Target, a bacterial DsrE/DsrF-like family protein: MPSMNPDDAPINDFAGTAVLLTRAGMGQAEPALQQKVLQVFLTMLLENGQLPRAICLYTEGVKLAAEDSPALDLLRGLAAEGVPVIVCKTCSDFYGLTDHLRVGVVGGMGDILAAMATAAKVITV

Starting minibinder, 63 residues: DESSEEEEFRRLFEIAERILRELVERGLISERGAERMLKNFAEDPDYLRLGASILARMLERQQ

Modelled complex:
Amino acid sequence: MPSMNPDDAPINDFAGTAVLLTRAGMGQAEPALQQKVLQVFLTMLLENGQLPRAICLYTEGVKLAAEDSPALDLLRGLAAEGVPVIVCKTCSDFYGLTDHLRVGVVGGMGDILAAMATAAKVITV
Amino acid sequence: DESSEEEEFRRLFEIAERILRELVERGLISERGAERMLKNFAEDPDYLRLGASILARMLERQQ
């Protein structure tokens, strides 16, 4: 094996994965548990350098990018590391949240389809 | 054709690189994040097309 180079980044095994967030939490449970599990998930992605190809927020998931979201700082951290965070315009308009989004980019379904179609793996959590 | 695709790739890559430098200066993407995105763009033309569009919209929001 070649010697470890101290400048080598950890292997990013999420680089080909598009992550779809379709709820204001993760999984199906009481809202408090959903939010708790989502916070752990996003924290570990960021801490482990498991940086997704893109994060797509649609339906209720757009709420995660809005002001006062408990996931806001974590999504901002991922965006700062170069993870595109794509927020569905139709969905944010539906909830009246478009002017209250505080992370990510408002995109169309075409942007979300492109993320899905070109990823090696697509997961909904 | 391959030579047409290579020209389009280079043009998009230069645009993305320029936008990324501005986003780093504005604190919207870290230097490490920009480096990661450029590496991914170099390896994946579909990702470059998606990413350049997203980056341009990030910059527009901060005008």
């Amino acid at each position: 094996m070649p010697s470890m180079n101290p400048d080598d980044a950890p292997i990013n095994d999420f680089a080909g994965t598009a992550v779809l967030l379709t709820r204001a939490g993760m999984g199906q449970a009481e809202p408090a548990l959903q939010q708790k599990v989502l916070q752990v998930f996003l924290t570990m992605l960021l801490e482990n350098g498991q940086l997704p190809r893109a994060i797509c927020l649609y339906t209720e998931g757009v709420k995660l990018a809005a002001e006062d979201s408990p996931a806001l700082d974590l999504l901002r951290g991922l965006a700062a590391e170069g993870v595109p965070v794509i927020v569905c315009k139709t969905c944010s308009d539906f909830y009246g949240l478009t002017d209250h989004l505080r992370v990510g980019v408002v995109g169309g379904m075409g942007d979300i389809l492109a993320a899905m179609a070109t990823a090696a793996k697509v997961i909904t959590v | 054709d391959e030579s047409s695709e290579e020209e389009e790739f280079r043009r998009l890559f230069e645009i993305a690189e320029r936008i990324l430098r501005e986003l780093v200066e504005r604190g919207l993407i870290s230097e490490r994040g920009a480096e990661r995105m450029l590496k991914n763009f170099a390896e994946d033309p579909d990702y470059l097309r998606l990413g350049a569009s997203i980056l341009a919209r990030m910059l527009e929001r901060q005008q």

The site combines a target helix end and loop (Ala79 to Pro84), strand residues Ile86, Val105 and Val106, a helical face from Asp111 to Thr118, and Arg53 on another loop. The binder meets it with helices 2 and 3 and the loops leading into them. All structures and binding effects described here are computational predictions, not measurements. Each mutant is built on and compared with the template, the best binder so far.

After S53Y and M58R, the binder is predicted to bind more loosely. Both substitutions lie in helix 3. Tyr53 rests against target Asp111, which serine only grazed, while binder Arg57 loses its salt bridge to that aspartate. Arg58 keeps methionine's contact with target Val105 and hydrogen-bonds to the target's Ala79 backbone. A charge may suit this nonpolar spot poorly, or tyrosine may crowd its neighbors.

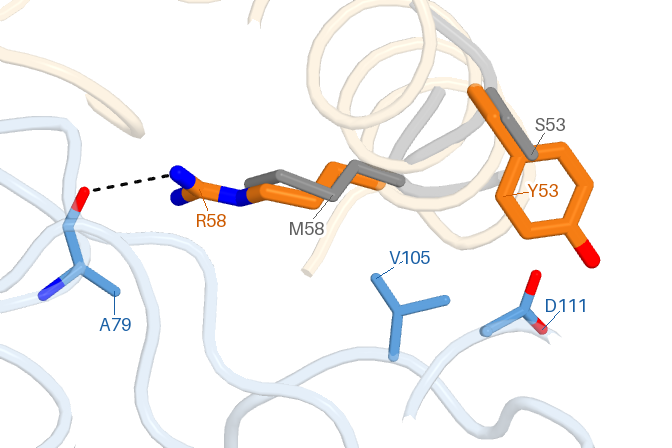
S53Y and M58R beside target Ala79, Val105 and Asp111, with old side chains gray, new ones orange and target residues blue. The close-ups each come from a single predicted structure, whose polar contacts are dashed; some don't hold up in repeat predictions, and the text doesn't count them.

For R61Q, the predicted effect on binding is favorable. Near the end of helix 3, Arg61 hydrogen-bonded to the backbone of target Gly104. Glutamine instead lies against target Val106 and bonds to its backbone, a role binder Arg57 gives up. The shorter, neutral amide probably fits this strand edge better. The mutant becomes the template.

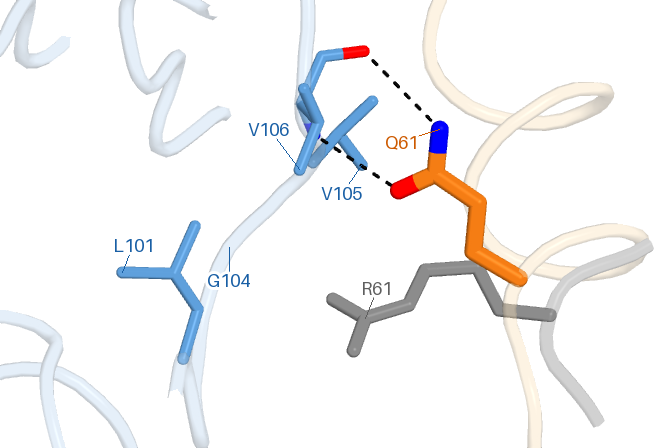
R61Q with target Gly104, Val105 and Val106.

The mutant with M37Q and Y47F is expected to bind far more loosely than the template. Gln37 in helix 2 keeps methionine's contact with target Gly82 and adds a backbone hydrogen bond there. Phe47 in helix 3 still leans on target Arg53 but lacks the hydroxyl that bonded to its backbone. That missing bond is a plausible cost, as is the added polarity at 37.

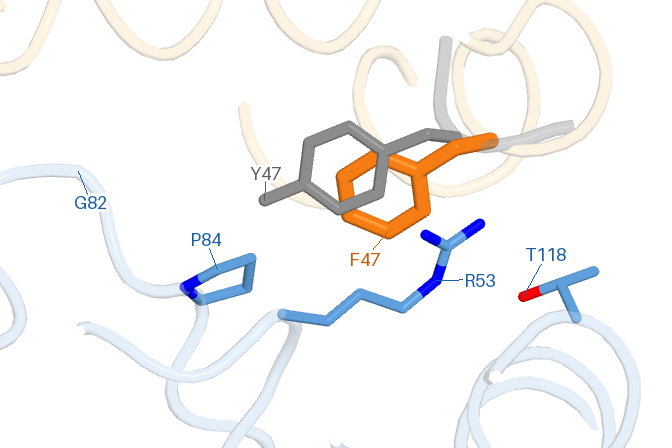
Y47F with target Arg53, Pro84 and Thr118.

For G33W with Y47G, the computed call is strongly unfavorable. The mutant cannot be placed reliably on the target, so its contacts are unknown. Binder Gly33, in helix 2, skims target Ala80, Glu81 and Gly82, where tryptophan probably has no room. Glycine at 47 also removes both the ring and the hydroxyl that held target Arg53.

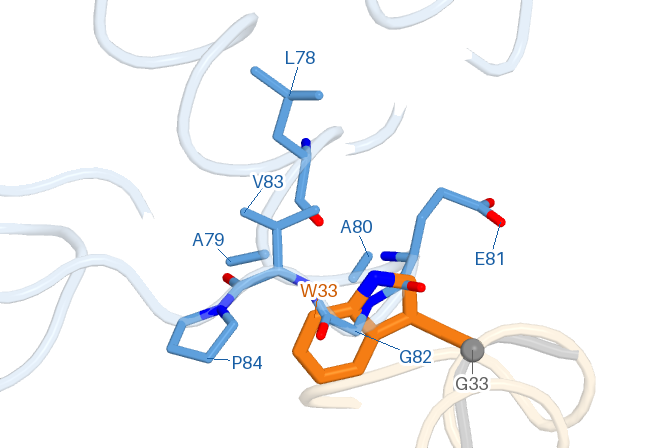
G33W, with the mutant laid onto the earlier design's pose, near target Ala80, Glu81 and Gly82.

Carrying G33M and Q61G, the modelled complex appears far less stable than the template's. Again no trustworthy arrangement emerges. Methionine may push helix 2 away from the target surface that glycine approached so closely, while Gly61 has no side chain to reach target Val106.

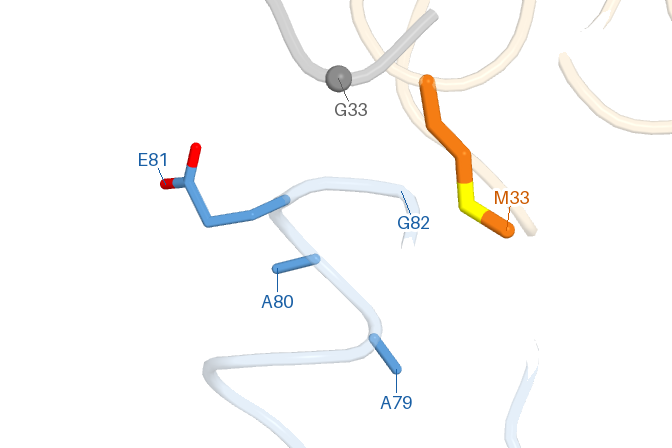
G33M with target Ala79 through Gly82.

The predicted verdict on N40M and L50F is improved binding. In helix 3, Leu50 rested on target Ala115, whereas phenylalanine spreads across target Ala54, Pro84, Ile86, Ala114 and Ala115. Met40 in helix 2 just brushes target Ala15, where asparagine had no lasting contact. Fuller coverage of a hydrophobic pocket is the likeliest explanation, though the ring is not tested alone. Both substitutions enter the template.

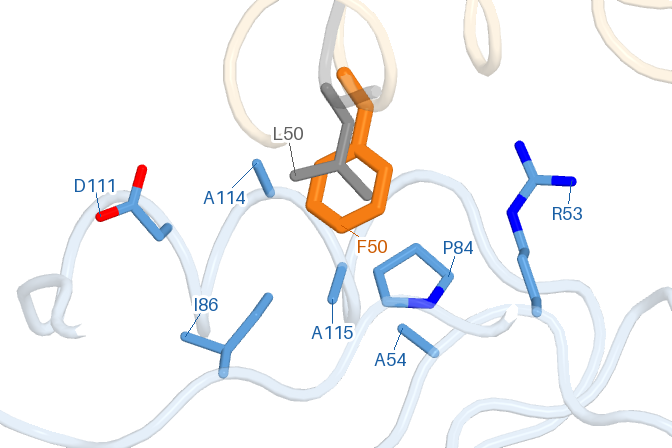
L50F among target Ala54, Pro84, Ile86, Ala114 and Ala115.

After M37P and Y47E, the binder is predicted to bind much more loosely. Glu47 forms a salt bridge with target Arg53, but tyrosine's backbone bond is gone, and so is binder Asp44's bridge to the same arginine. Pro37 hardly reaches target Gly82 and may distort helix 2. The binder also loses Arg32's bridge to target Glu81 and Phe50's contact with target Pro84, suggesting a wider shift.

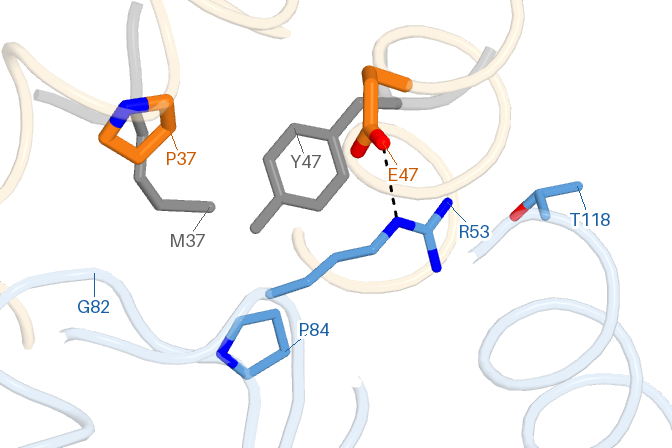
Y47E and M37P with target Arg53, Gly82 and Pro84.

R36Y together with F50V is predicted to be strongly unfavorable. In helix 2, Arg36 lay against target Leu51 and paired with target Glu81, and tyrosine trades both for a hydrogen bond to target Asn12. Val50 retains only target Ala114 from the ring's pocket. Valine is probably too small to fill it, although the lost arginine may matter too.

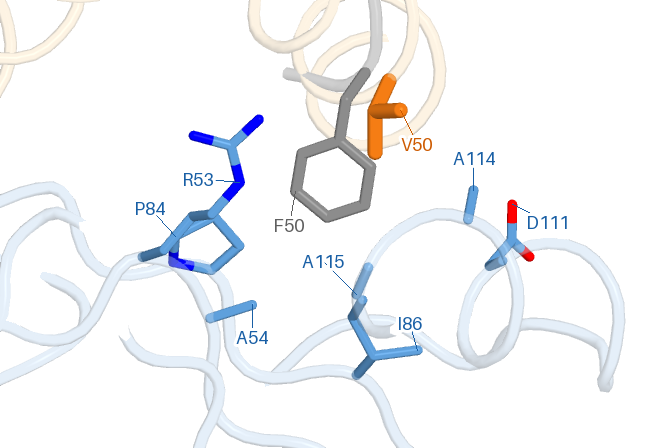
F50V with target Ala54, Pro84, Ile86, Ala114 and Ala115.

The mutant with R32Q and Q61E is expected to bind more loosely than the template. Gln32 in helix 2 cannot keep arginine's salt bridge to target Glu81. Glu61 still bonds to the target's Val106 backbone but now leans on Val105. Both substitutions make the binder more negative, which may be unwelcome at a site bearing Glu81 and Asp111.

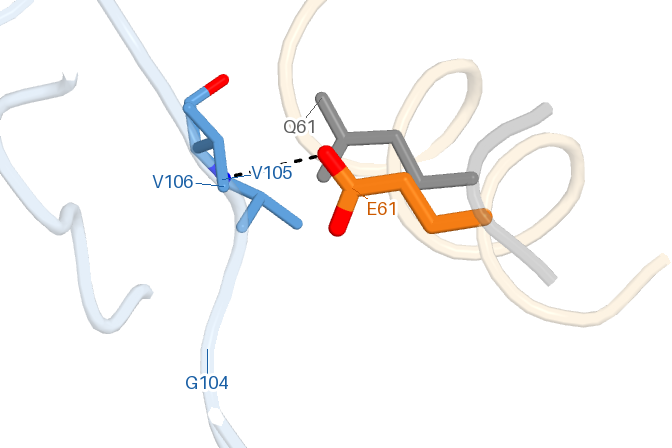
Q61E with target Gly104, Val105 and Val106.

For D46T with R57A, the computed call is neutral. Thr46, at the start of helix 3, sits against target Thr118 as aspartate did. Ala57 gives up the salt bridge to target Asp111 and only grazes target Val105. The bridge may contribute little, as exposed ion pairs often do, unless threonine offsets its loss. The template is kept.

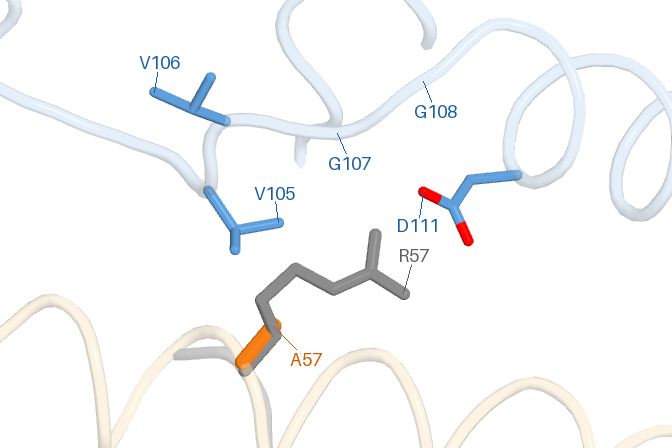
R57A with target Val105, Val106 and Asp111.

Carrying G33S and D46Q, the modelled complex appears much less stable. Gln46 maintains the contact with target Thr118. Ser33 hydrogen-bonds to both the side chain and backbone of target Glu81, but binder Ser30 loses its bonds to target Ala80. Even a small side chain at 33 may pry the preceding binder loop from its seat, at a cost the new bonds do not repay.

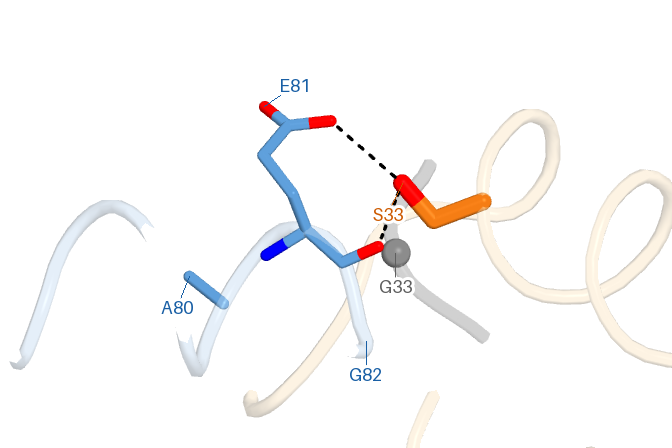
G33S with target Ala80, Glu81 and Gly82.

The predicted verdict on L28F is unchanged binding. In the loop before helix 2, either side chain makes only glancing contact with target Ala79 and Ala80, so the larger ring seems to have little to cover. Binder Ile54 slips off target Val105 without evident cost. Leucine stays.

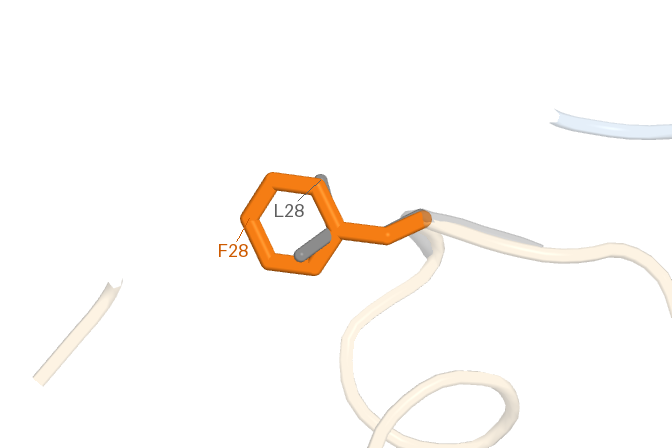
L28F, with no target residue close enough to be drawn.

After R57K and M58W, the binder is predicted to bind tighter. Lys57 preserves the salt bridge to target Asp111. Trp58 keeps methionine's contact with target Val105 and extends to target Ala79. Arginine at 58 also reached both, in a mutant predicted to be weaker, so broad nonpolar coverage may be what helps, though lysine's share is unknown. This mutant is the new template.

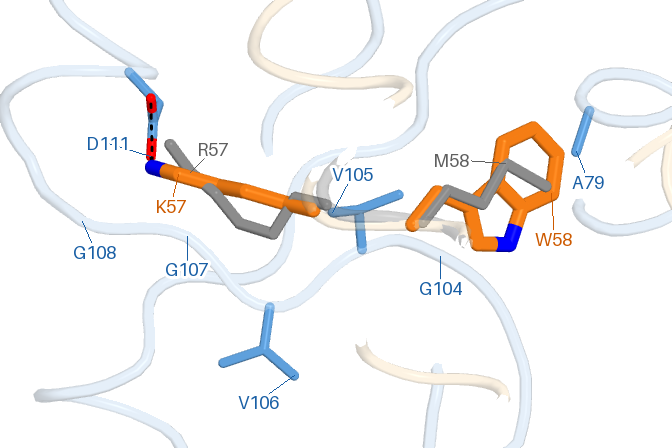
R57K and M58W with target Ala79, Val105 and Asp111.

I29M with S30T has no appreciable predicted effect. In the loop before helix 2, Met29 settles on target Ala80 and Gly82, which isoleucine only skimmed. Thr30 keeps serine's hydrogen bonds to target Ala80, rests against it and adds a bond to target Glu81. These extra contacts bring no evident gain, and neither substitution is kept.

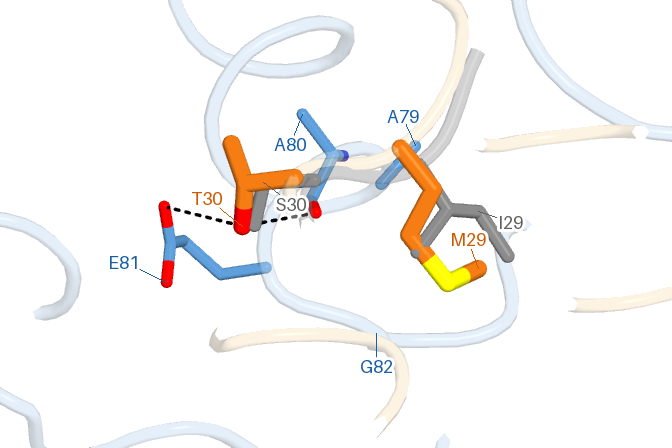
I29M and S30T with target Ala79 through Gly82.

The mutant with S30T alone is expected to bind on par with the template. Threonine preserves both the backbone-to-backbone bond and the side-chain bond to target Ala80, and adds some packing there. Either small hydroxyl residue appears to serve, and serine remains.

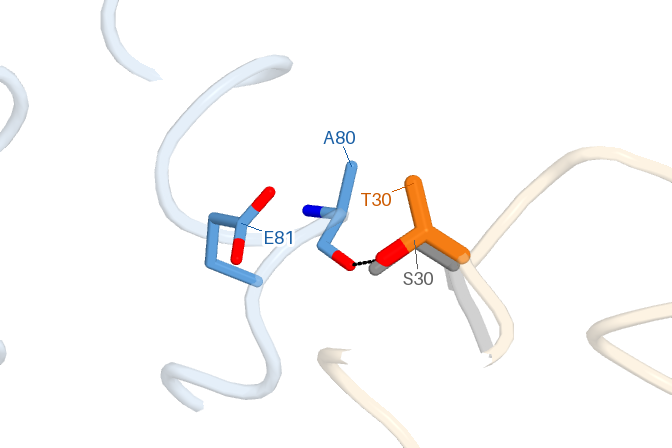
S30T with target Ala80 and Glu81.

For S4A, the computed call is neutral. This position in helix 1 has no lasting contact with the target as serine or alanine. Binder Met37 picks up target Pro84 without apparent benefit, and the template is unchanged.

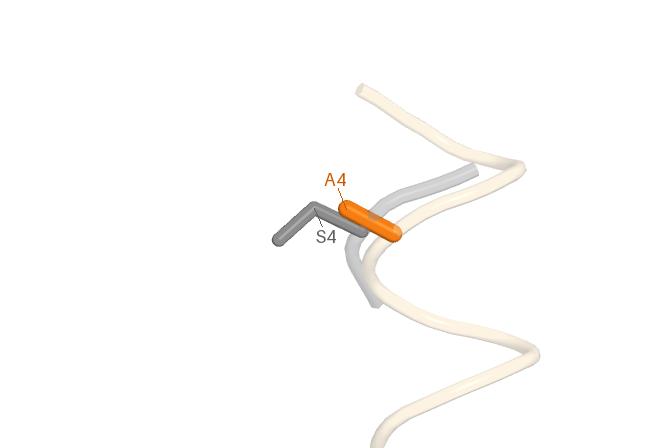
S4A, with no target residue near enough to be shown.

Carrying G33R and F50N, the modelled complex appears far less stable, and the binder has no dependable placement. Arginine puts a long side chain where glycine passed close to target Ala80 through Gly82. Asparagine offers a small polar amide to the hydrophobic pocket that phenylalanine filled. Either could be enough to disrupt docking.

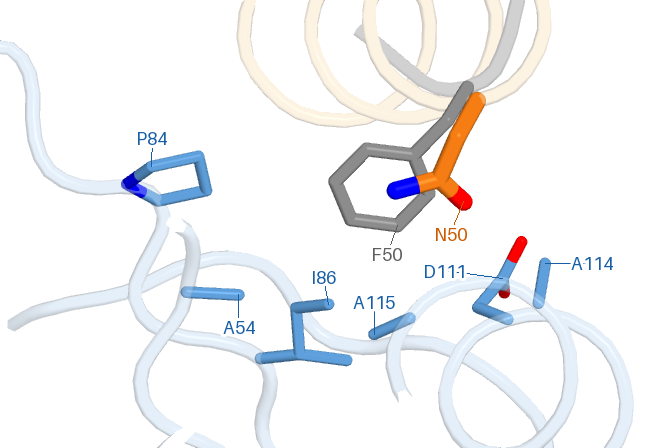
F50N with target Ala54, Pro84, Ile86, Ala114 and Ala115.

The predicted verdict on R36S and Q61N is reduced binding. In this template, Arg36 lies along target Leu51 and bonds to the backbone of target Glu81 and Gly82, while serine scarcely reaches Glu81. Asn61 keeps the bond to the target's Val106 backbone but no longer rests against that residue, and binder Phe50 loses target Pro84. Both replacements may simply be too short.

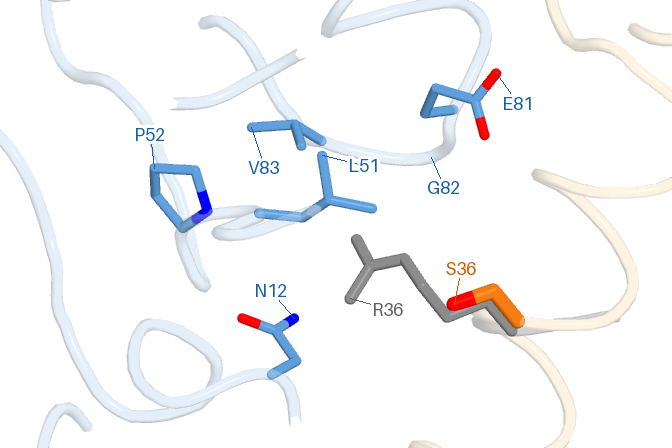
R36S with target Leu51, Glu81 and Gly82.

The best design carries N40M, L50F, R57K, M58W and R61Q. It is predicted to bind far better than the starting binder, with a confidently modelled interface.

Final sequence: DESSEEEEFRRLFEIAERILRELVERGLISERGAERMLKMFAEDPDYLRFGASILAKWLEQQQ

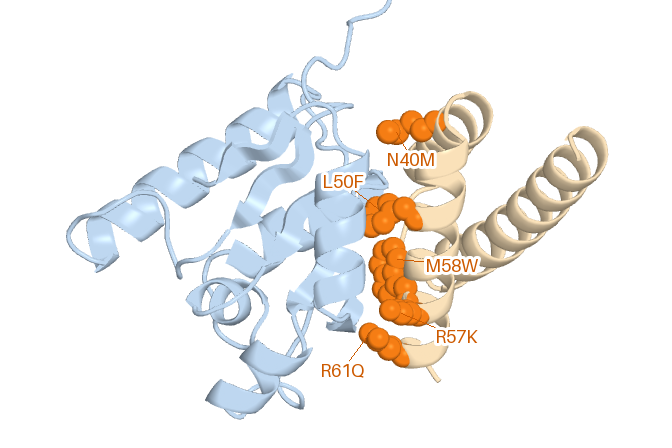
The final complex, with the target pale blue, the binder pale orange and side chains that differ from the start as orange spheres.

The predictions favor a binder that covers this target's nonpolar patches with large rings on helix 3. Phe50 fills the pocket of target Ala54, Pro84, Ile86, Ala114 and Ala115, and Trp58 spans target Ala79 and Val105, with binder Ile54 lying between the rings. At binder position 61, a neutral amide long enough to touch target Val106 and bond to its backbone is preferred. Glutamine there is the only improvement isolated by a single substitution.

Around this core, the predictions favor keeping contacts with the target's backbone: binder Tyr47 to Arg53, serine or threonine at binder position 30 to Ala80, and binder Arg36 to Glu81 and Gly82. Binder Met37 covers target Gly82, while binder Arg32 and Asp44 pair with target Glu81 and Arg53. The bridge from binder position 57 to target Asp111 looks less essential, and binder positions 4, 28 and 29 tolerate the changes tried.

The predictions argue against any side chain at binder position 33, small or polar residues at 50, and replacing Tyr47 or Arg36, although each of these warnings comes from paired substitutions. Extra hydrogen bonds or salt bridges offer little predicted benefit when they displace contacts the binder already makes.